Replacements in a nanobody directed at a DUF4878 domain-containing protein

The target was a DUF4878 domain-containing protein from the Bacteroidota/Chlorobiota group.

Target sequence: MKYMFLLLLLIAGCELIRIGPNSSGVIILSRETSIGSVYLFKAELDSNNSHAAVQILAKSDGTKYLARERYEMQSEMERLGRILANRTISLYRTDTLQNDSHRIILEFDYLKTYIFTTKKIDNQWYIVDIQNDKQ

Starting nanobody, numbered sequentially along the chain: QVQLVESGGGLVQAGGTLKLSCAASGSTSLIIIMAWYRQAPGKQRELVASITKGGITNYADSVKGRFTISKDNAENTLYLRMNSLKPEDTAVYYCKAQTKRGPVKWNYWGQGTQVTVSS

The two are predicted to dock like this:
């Protein structure tokens, strides 16, 4: 029984779930869906896993970051973590931009909104843009 | 990371001209776009003009042909030259800068400068 739970946790990046806000259903934390990639990213920030959080990121042209670029982004993930980690996602909305591109709008703590642009690259969803929504 | 200070607002007669300035300091090399917004009493804040790092400009329809946005990269200063001012241009004008590092963007705002156009 213990090893079954450990095996699930070891594959957990694809198998973790979260109950969505309000009347929304279960969200699978994985790069198989656009909302799942964003929820996985938030979960990595919650766990202070900056290295894992960076792995969910890609360039807007659909290419991967270089290893040096990923290393240099870890401090930015730590900054985002200080702002977003352990905040409650109080609302989400998905806007389809194109077949392979979605905009995920998250509201945190019923107050602050962040916009995540996601793109499907090699049959997996990555985050290519993150910004706060107050203009 | 970025601080913005506006200046150049004031009281002017209709038909007059003003030039607004916005001095940027801090992590200015990360700025990808700067903009002027305005907010009149009882109204929502609206975009007036924007300029990208590469110099591409955009203007609200209400100000096209009258306002000119520009920047001085050496001094990290954004400008808005406002000609043919109308009473409906009366508002608090805000400078905005957006930075980007990897996929993450941040927005920074100045405190605003009052422009009042009398008839």

All structures and effects on binding were computed, not measured.

1. The first variant combined Thr99Arg/Asn107Thr in the nanobody's CDR3 loop. Thr99 had no stable contact with the target, and Asn107 only grazed target Asn132 and Gln135. The pair was predicted to be highly beneficial. Arg99 formed a salt bridge with Glu76 on a target helix, despite lying near the positive target Arg79. Thr107 made a backbone hydrogen bond to target Asn132 and packed against Asp133. The new charge pair probably helped, although this variant alone could not separate the two replacements. Both were carried forward.

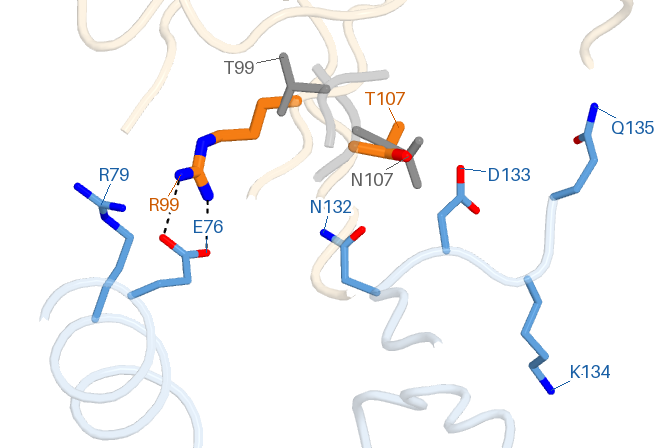
Thr99Arg/Asn107Thr near target Glu76, Arg79 and Asn132 to Gln135, with old side chains gray, new ones orange and target residues blue. Dashes in these pictures mark polar contacts in a single prediction; the text follows the consensus of the predictions, so the two can differ.

2. Gly102Pro/Thr107Ser altered a glycine that brushed target Tyr65 and Met73, and the threonine beside target Asn132 and Asp133. The variant was modelled as a worse binder than the best design so far and was dropped. Ser107 kept the threonine's contacts, and Pro102 lightly touched target Met73 and Glu76. The salt bridge to Glu76 passed from binder Arg99 to Arg101, suggesting that the rigid proline had reshaped the loop, though the serine may also have contributed.

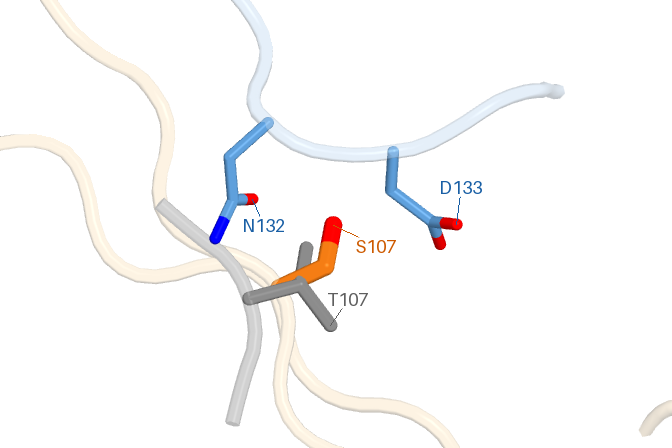
Thr107Ser beside target Asn132 and Asp133.

3. Pro103Gln/Val104Phe changed the middle of CDR3. Pro103 rested against target Leu57, Tyr65 and Val128 and shared a backbone hydrogen bond with Ile130, while Val104 contacted target Glu76, Leu80 and Ile130. The predicted effect on binding was strongly unfavorable, and the pair was discarded. The variant could not be placed reliably on the target. The larger side chains may not have fitted, but neither could be blamed individually.

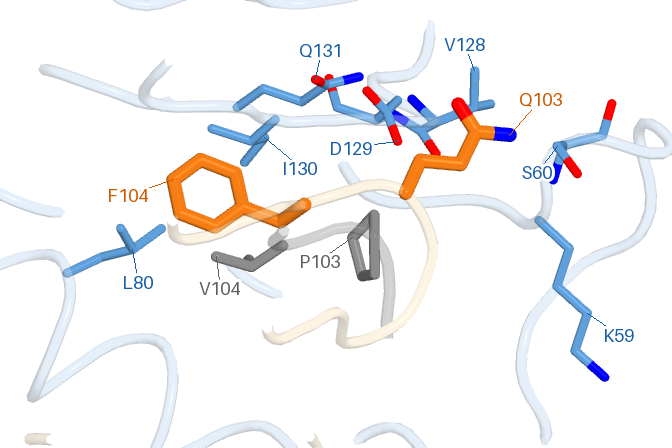
Pro103Gln/Val104Phe laid onto the earlier design's pose, near target Lys59, Ser60, Leu80 and Val128 to Gln131.

4. Lys53Arg/Arg99Thr replaced a CDR2 lysine with no persistent target contact and the arginine paired with target Glu76. The computed verdict was highly detrimental, so neither was kept. Neither new residue engaged the target, and hydrogen bonds gained from binder Trp106 and Tyr108 to target Glu76 and Arg79 did not compensate. Because position 53 made no lasting contact in either form, loss of the Arg99 salt bridge was the likelier cause.

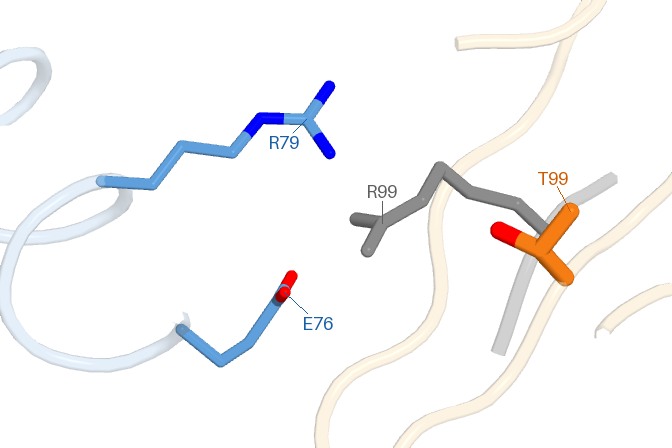
Arg99Thr opposite target Glu76 and Arg79.

5. Trp106Phe reduced the size of a CDR3 aromatic residue that lay against target Leu80, Ile83, Tyr114, Ile130, Gln131 and Asn132. This variant was predicted to bind better than the best design so far and took its place. Phe106 gave up the helix residues Leu80 and Ile83 but kept the strand contacts. Binder Thr107 gained packing with target Lys134 and a hydrogen bond to Gln135, and binder framework residue Trp109 bonded to the Lys134 backbone. Binder Lys105 lost its salt bridge to target Asp129. The smaller ring may have let the loop settle closer to the target's C-terminal end.

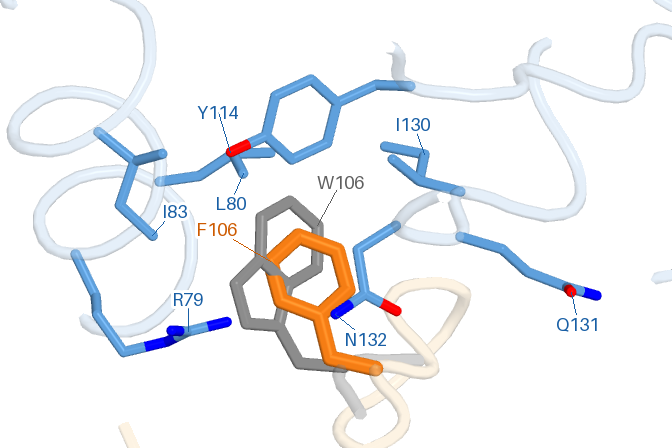
Trp106Phe among target Arg79, Leu80, Ile83, Tyr114 and Ile130 to Asn132.

6. Arg99Asn put a short, neutral amide in place of the arginine that paired with target Glu76 and now also leaned on Arg79. Its computed effect was very unfavorable, and Arg99 stayed. No dependable binding arrangement emerged. Asparagine presumably lacked both the reach and the charge to hold Glu76.

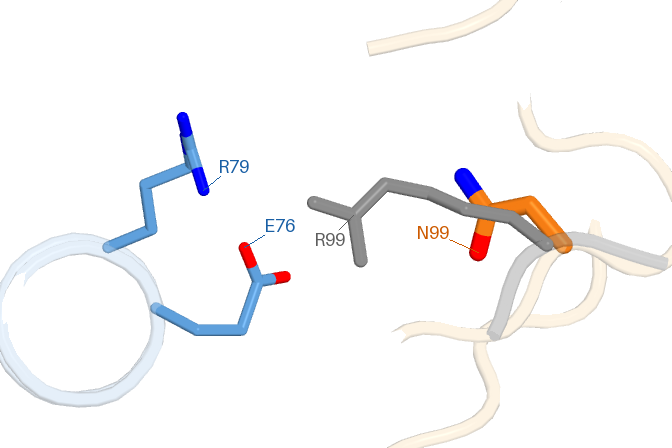
Arg99Asn with target Glu76 and Arg79.

7. Arg99Ser exchanged the same arginine, with its contacts to target Glu76 and Arg79, for a small hydroxyl side chain. The prediction was sharply detrimental, and the replacement was rejected. The modelled complex was too uncertain to yield contacts. Any relief of repulsion from target Arg79 was apparently worth much less than the salt bridge.

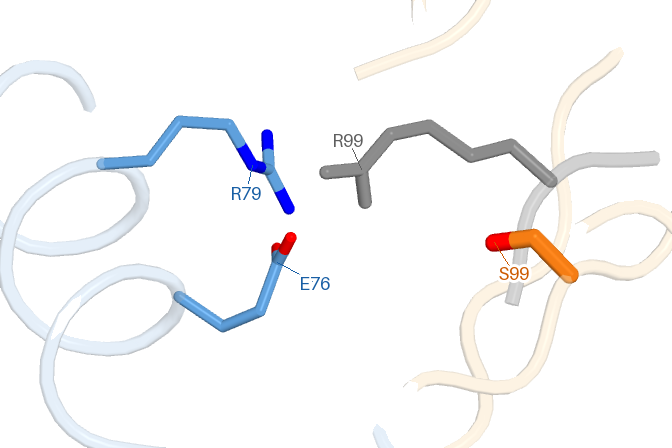
Arg99Ser with target Glu76 and Arg79.

8. Phe106Ile substituted a branched aliphatic side chain for the ring lying on target Tyr114, Ile130, Gln131 and Asn132. The variant was expected to bind far more weakly than the best design so far and was set aside. Ile106 touched only Asn132. Binder Thr107 and Trp109 lost their hold on target Lys134 and Gln135, although binder Lys105 regained its salt bridge. Hydrophobicity alone seemed insufficient, probably because a flat ring covered the target strands more fully.

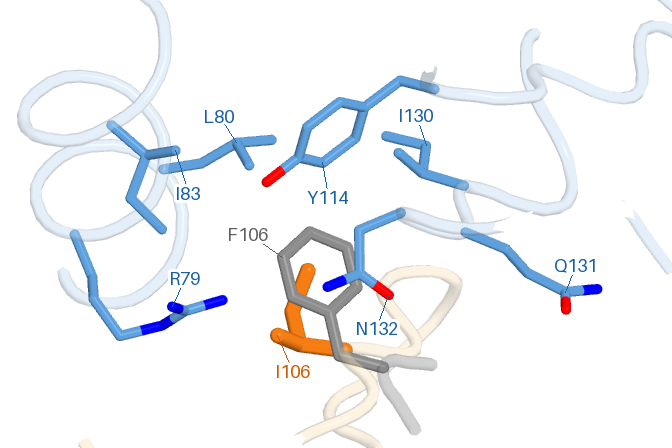
Phe106Ile among target Arg79, Leu80, Ile83, Tyr114 and Ile130 to Asn132.

9. Arg99Ser/Thr107Asn changed both the partner of target Glu76 and the threonine contacting target Asn132, Lys134 and Gln135. The modelled effect on binding was strongly unfavorable, and the pair was not retained. There was no trustworthy structure to inspect. Arg99Ser had caused a large loss by itself, so little could be learned about Asn107.

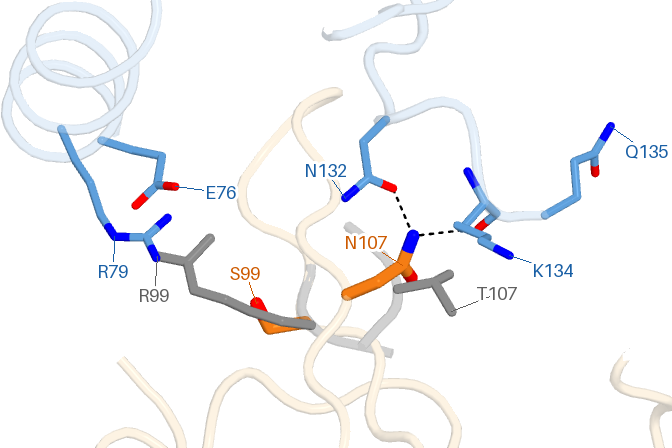
Arg99Ser/Thr107Asn near target Glu76, Arg79, Asn132, Lys134 and Gln135.

10. Pro103His replaced the proline that sat against target Leu57 and Val128 and bonded through its backbone to Ile130. The computed verdict was severely detrimental, and proline was kept. The nanobody's position on the target became uncertain. Histidine is larger, more polar and less restrictive of the backbone, so it may have disturbed both packing and loop shape.

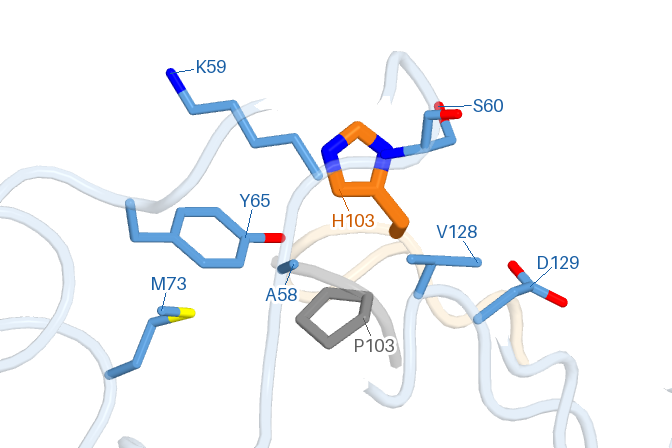
Pro103His laid onto the earlier design's pose, near target Ala58 to Ser60, Tyr65, Met73, Val128 and Asp129.

11. Pro103Glu introduced a negative charge where the proline met target Leu57, Val128 and Ile130. The variant was predicted to be a much poorer binder than the best design so far and was dropped. It too gave no reliable complex. A carboxylate would suit this nonpolar patch badly, but the losses with histidine and the glutamine-containing pair suggested that removing proline was the shared problem.

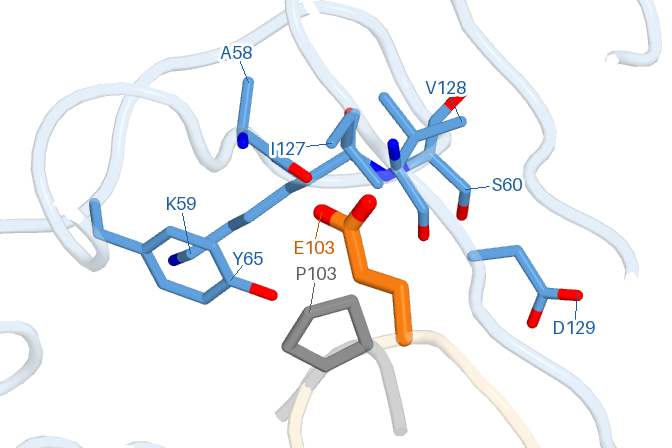
Pro103Glu laid onto the earlier design's pose, near target Ala58 to Ser60, Tyr65 and Ile127 to Asp129.

12. Thr107Val/Tyr108Arg replaced the threonine that hydrogen-bonded to target Asn132 and Gln135, and a tyrosine in marginal contact with target Arg79. The predicted effect was unfavorable, and neither replacement was adopted. Val107 preserved the backbone bond to Asn132 and packed against target Lys134 and Gln135, but lost the hydrogen bond to Gln135. Arg108 found no stable partner, and binder Arg99 no longer packed against Arg79. Either the missing hydroxyl or the added positive charge could have been responsible.

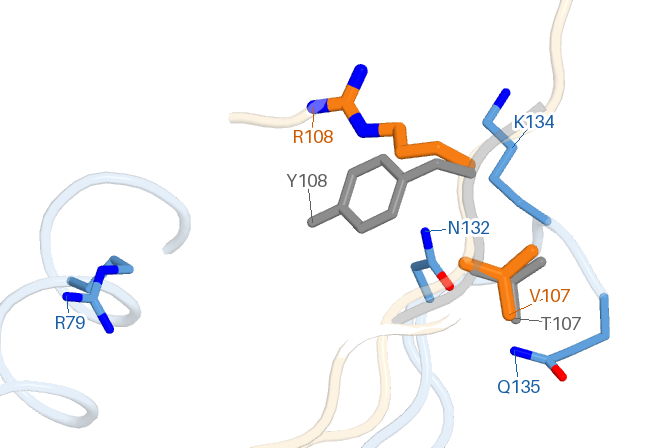
Thr107Val/Tyr108Arg near target Arg79, Asn132, Lys134 and Gln135.

13. Arg101Leu/Val104Ala altered two residues that touched target Glu76. Arg101 also hydrogen-bonded to the backbone of target Glu72, and Val104 contacted target Ile130. The pair was computed to be highly detrimental and was discarded. The nanobody shifted, placing Leu101 on target Arg79 and Leu80, and Ala104 on target Leu80 and Ile130. Binder Arg99 lost its salt bridge, for which the new packing apparently could not make up. Which replacement drove the shift was unresolved.

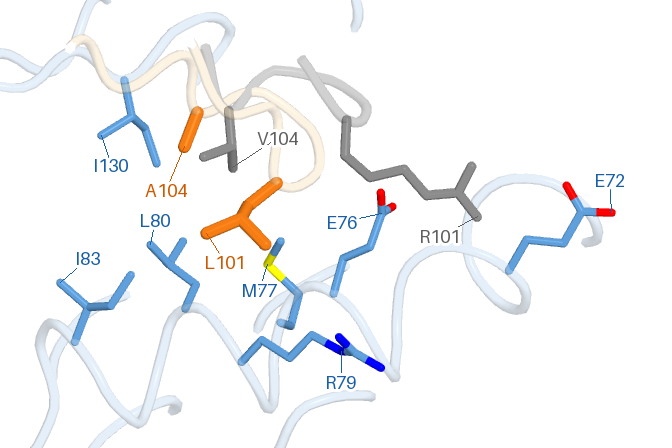
Arg101Leu/Val104Ala near target Glu72, Glu76, Met77, Arg79, Leu80, Ile83 and Ile130.

14. Phe106Tyr added a hydroxyl to the ring contacting target Tyr114 and Ile130 to Asn132. The variant was modelled as a far weaker binder than the best design so far, and Phe106 remained. Tyr106 contacted target Ile83 and Tyr114 but left the Ile130 to Asn132 strand. As with isoleucine, binder Thr107 lost target Lys134 and Gln135, while binder Lys105 regained its bridge to target Asp129. The cost of burying a hydroxyl may have displaced the ring.

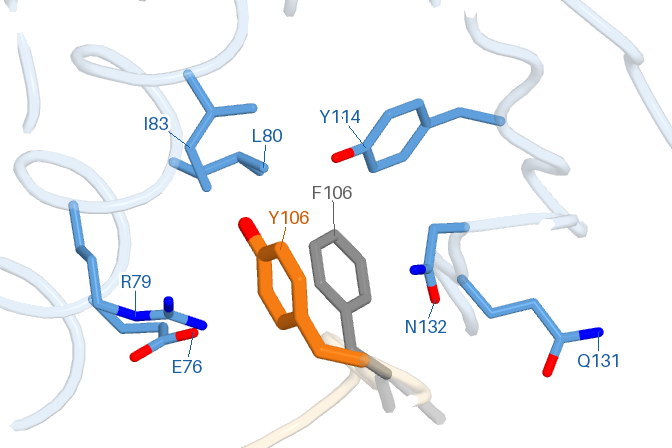
Phe106Tyr among target Glu76, Arg79, Leu80, Ile83, Tyr114, Gln131 and Asn132.

15. Lys96Tyr/Gly102Lys changed two CDR3 residues with only glancing contacts, Lys96 with target Gln135 and Gly102 with target Tyr65 and Met73. The predicted effect was strongly unfavorable, and the pair was rejected. No convincing complex was obtained, and the earlier contacts did not explain the loss. The loop may have needed glycine's flexibility, but position 102 was never changed alone.

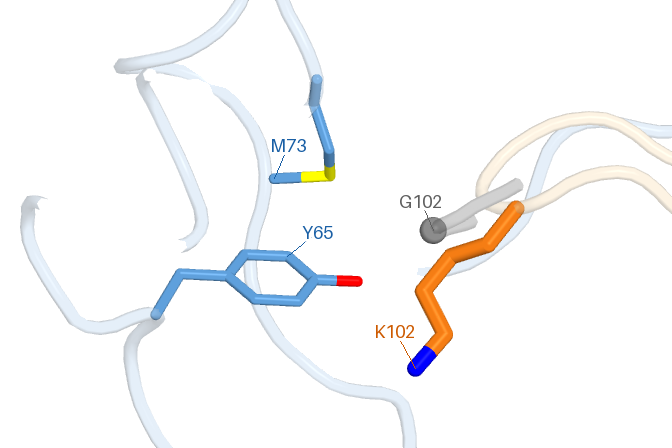
Gly102Lys beside target Tyr65 and Met73.

The best design overall was variant 5, carrying Thr99Arg/Trp106Phe/Asn107Thr. It was predicted to bind far better than the starting nanobody, and its interface was modelled with confidence.

Final sequence: QVQLVESGGGLVQAGGTLKLSCAASGSTSLIIIMAWYRQAPGKQRELVASITKGGITNYADSVKGRFTISKDNAENTLYLRMNSLKPEDTAVYYCKAQRKRGPVKFTYWGQGTQVTVSS

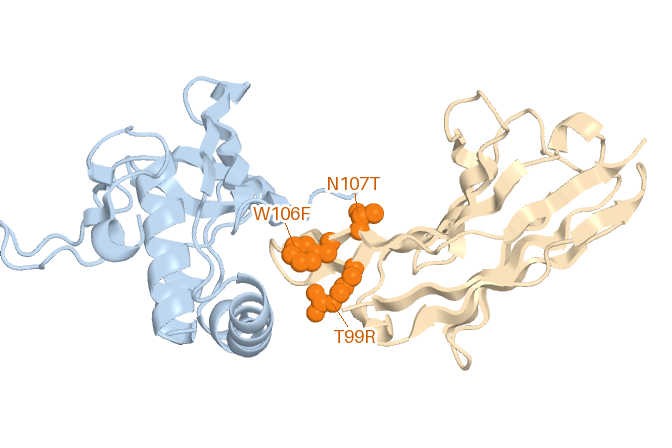
The final complex, with the target pale blue, the nanobody pale orange and side chains that differ from the start as orange spheres.

The predictions favored a CDR3 that followed the target strand at Ile130 to Asn132, held by backbone hydrogen bonds from binder positions 103, 105 and 107, while also reaching target Glu76 on the helix. Three binder preferences were supported by single replacements: a long, positive arginine at 99 to pair with Glu76, a compact proline at 103 against target Leu57 and Val128, and a plain phenyl ring at 106 over target Tyr114 and the strand. Support for binder Arg101, Gly102, Val104 and the hydrogen-bonding Thr107 was less direct, coming only from paired replacements.

The predictions argued against short neutral residues at 99, larger polar or charged residues at 103, and isoleucine or tyrosine at 106, where tryptophan also fell short of phenylalanine. Designs that kept their hydrogen bonds to target Lys134 and Gln135 were favored over those that had the salt bridge to target Asp129 instead.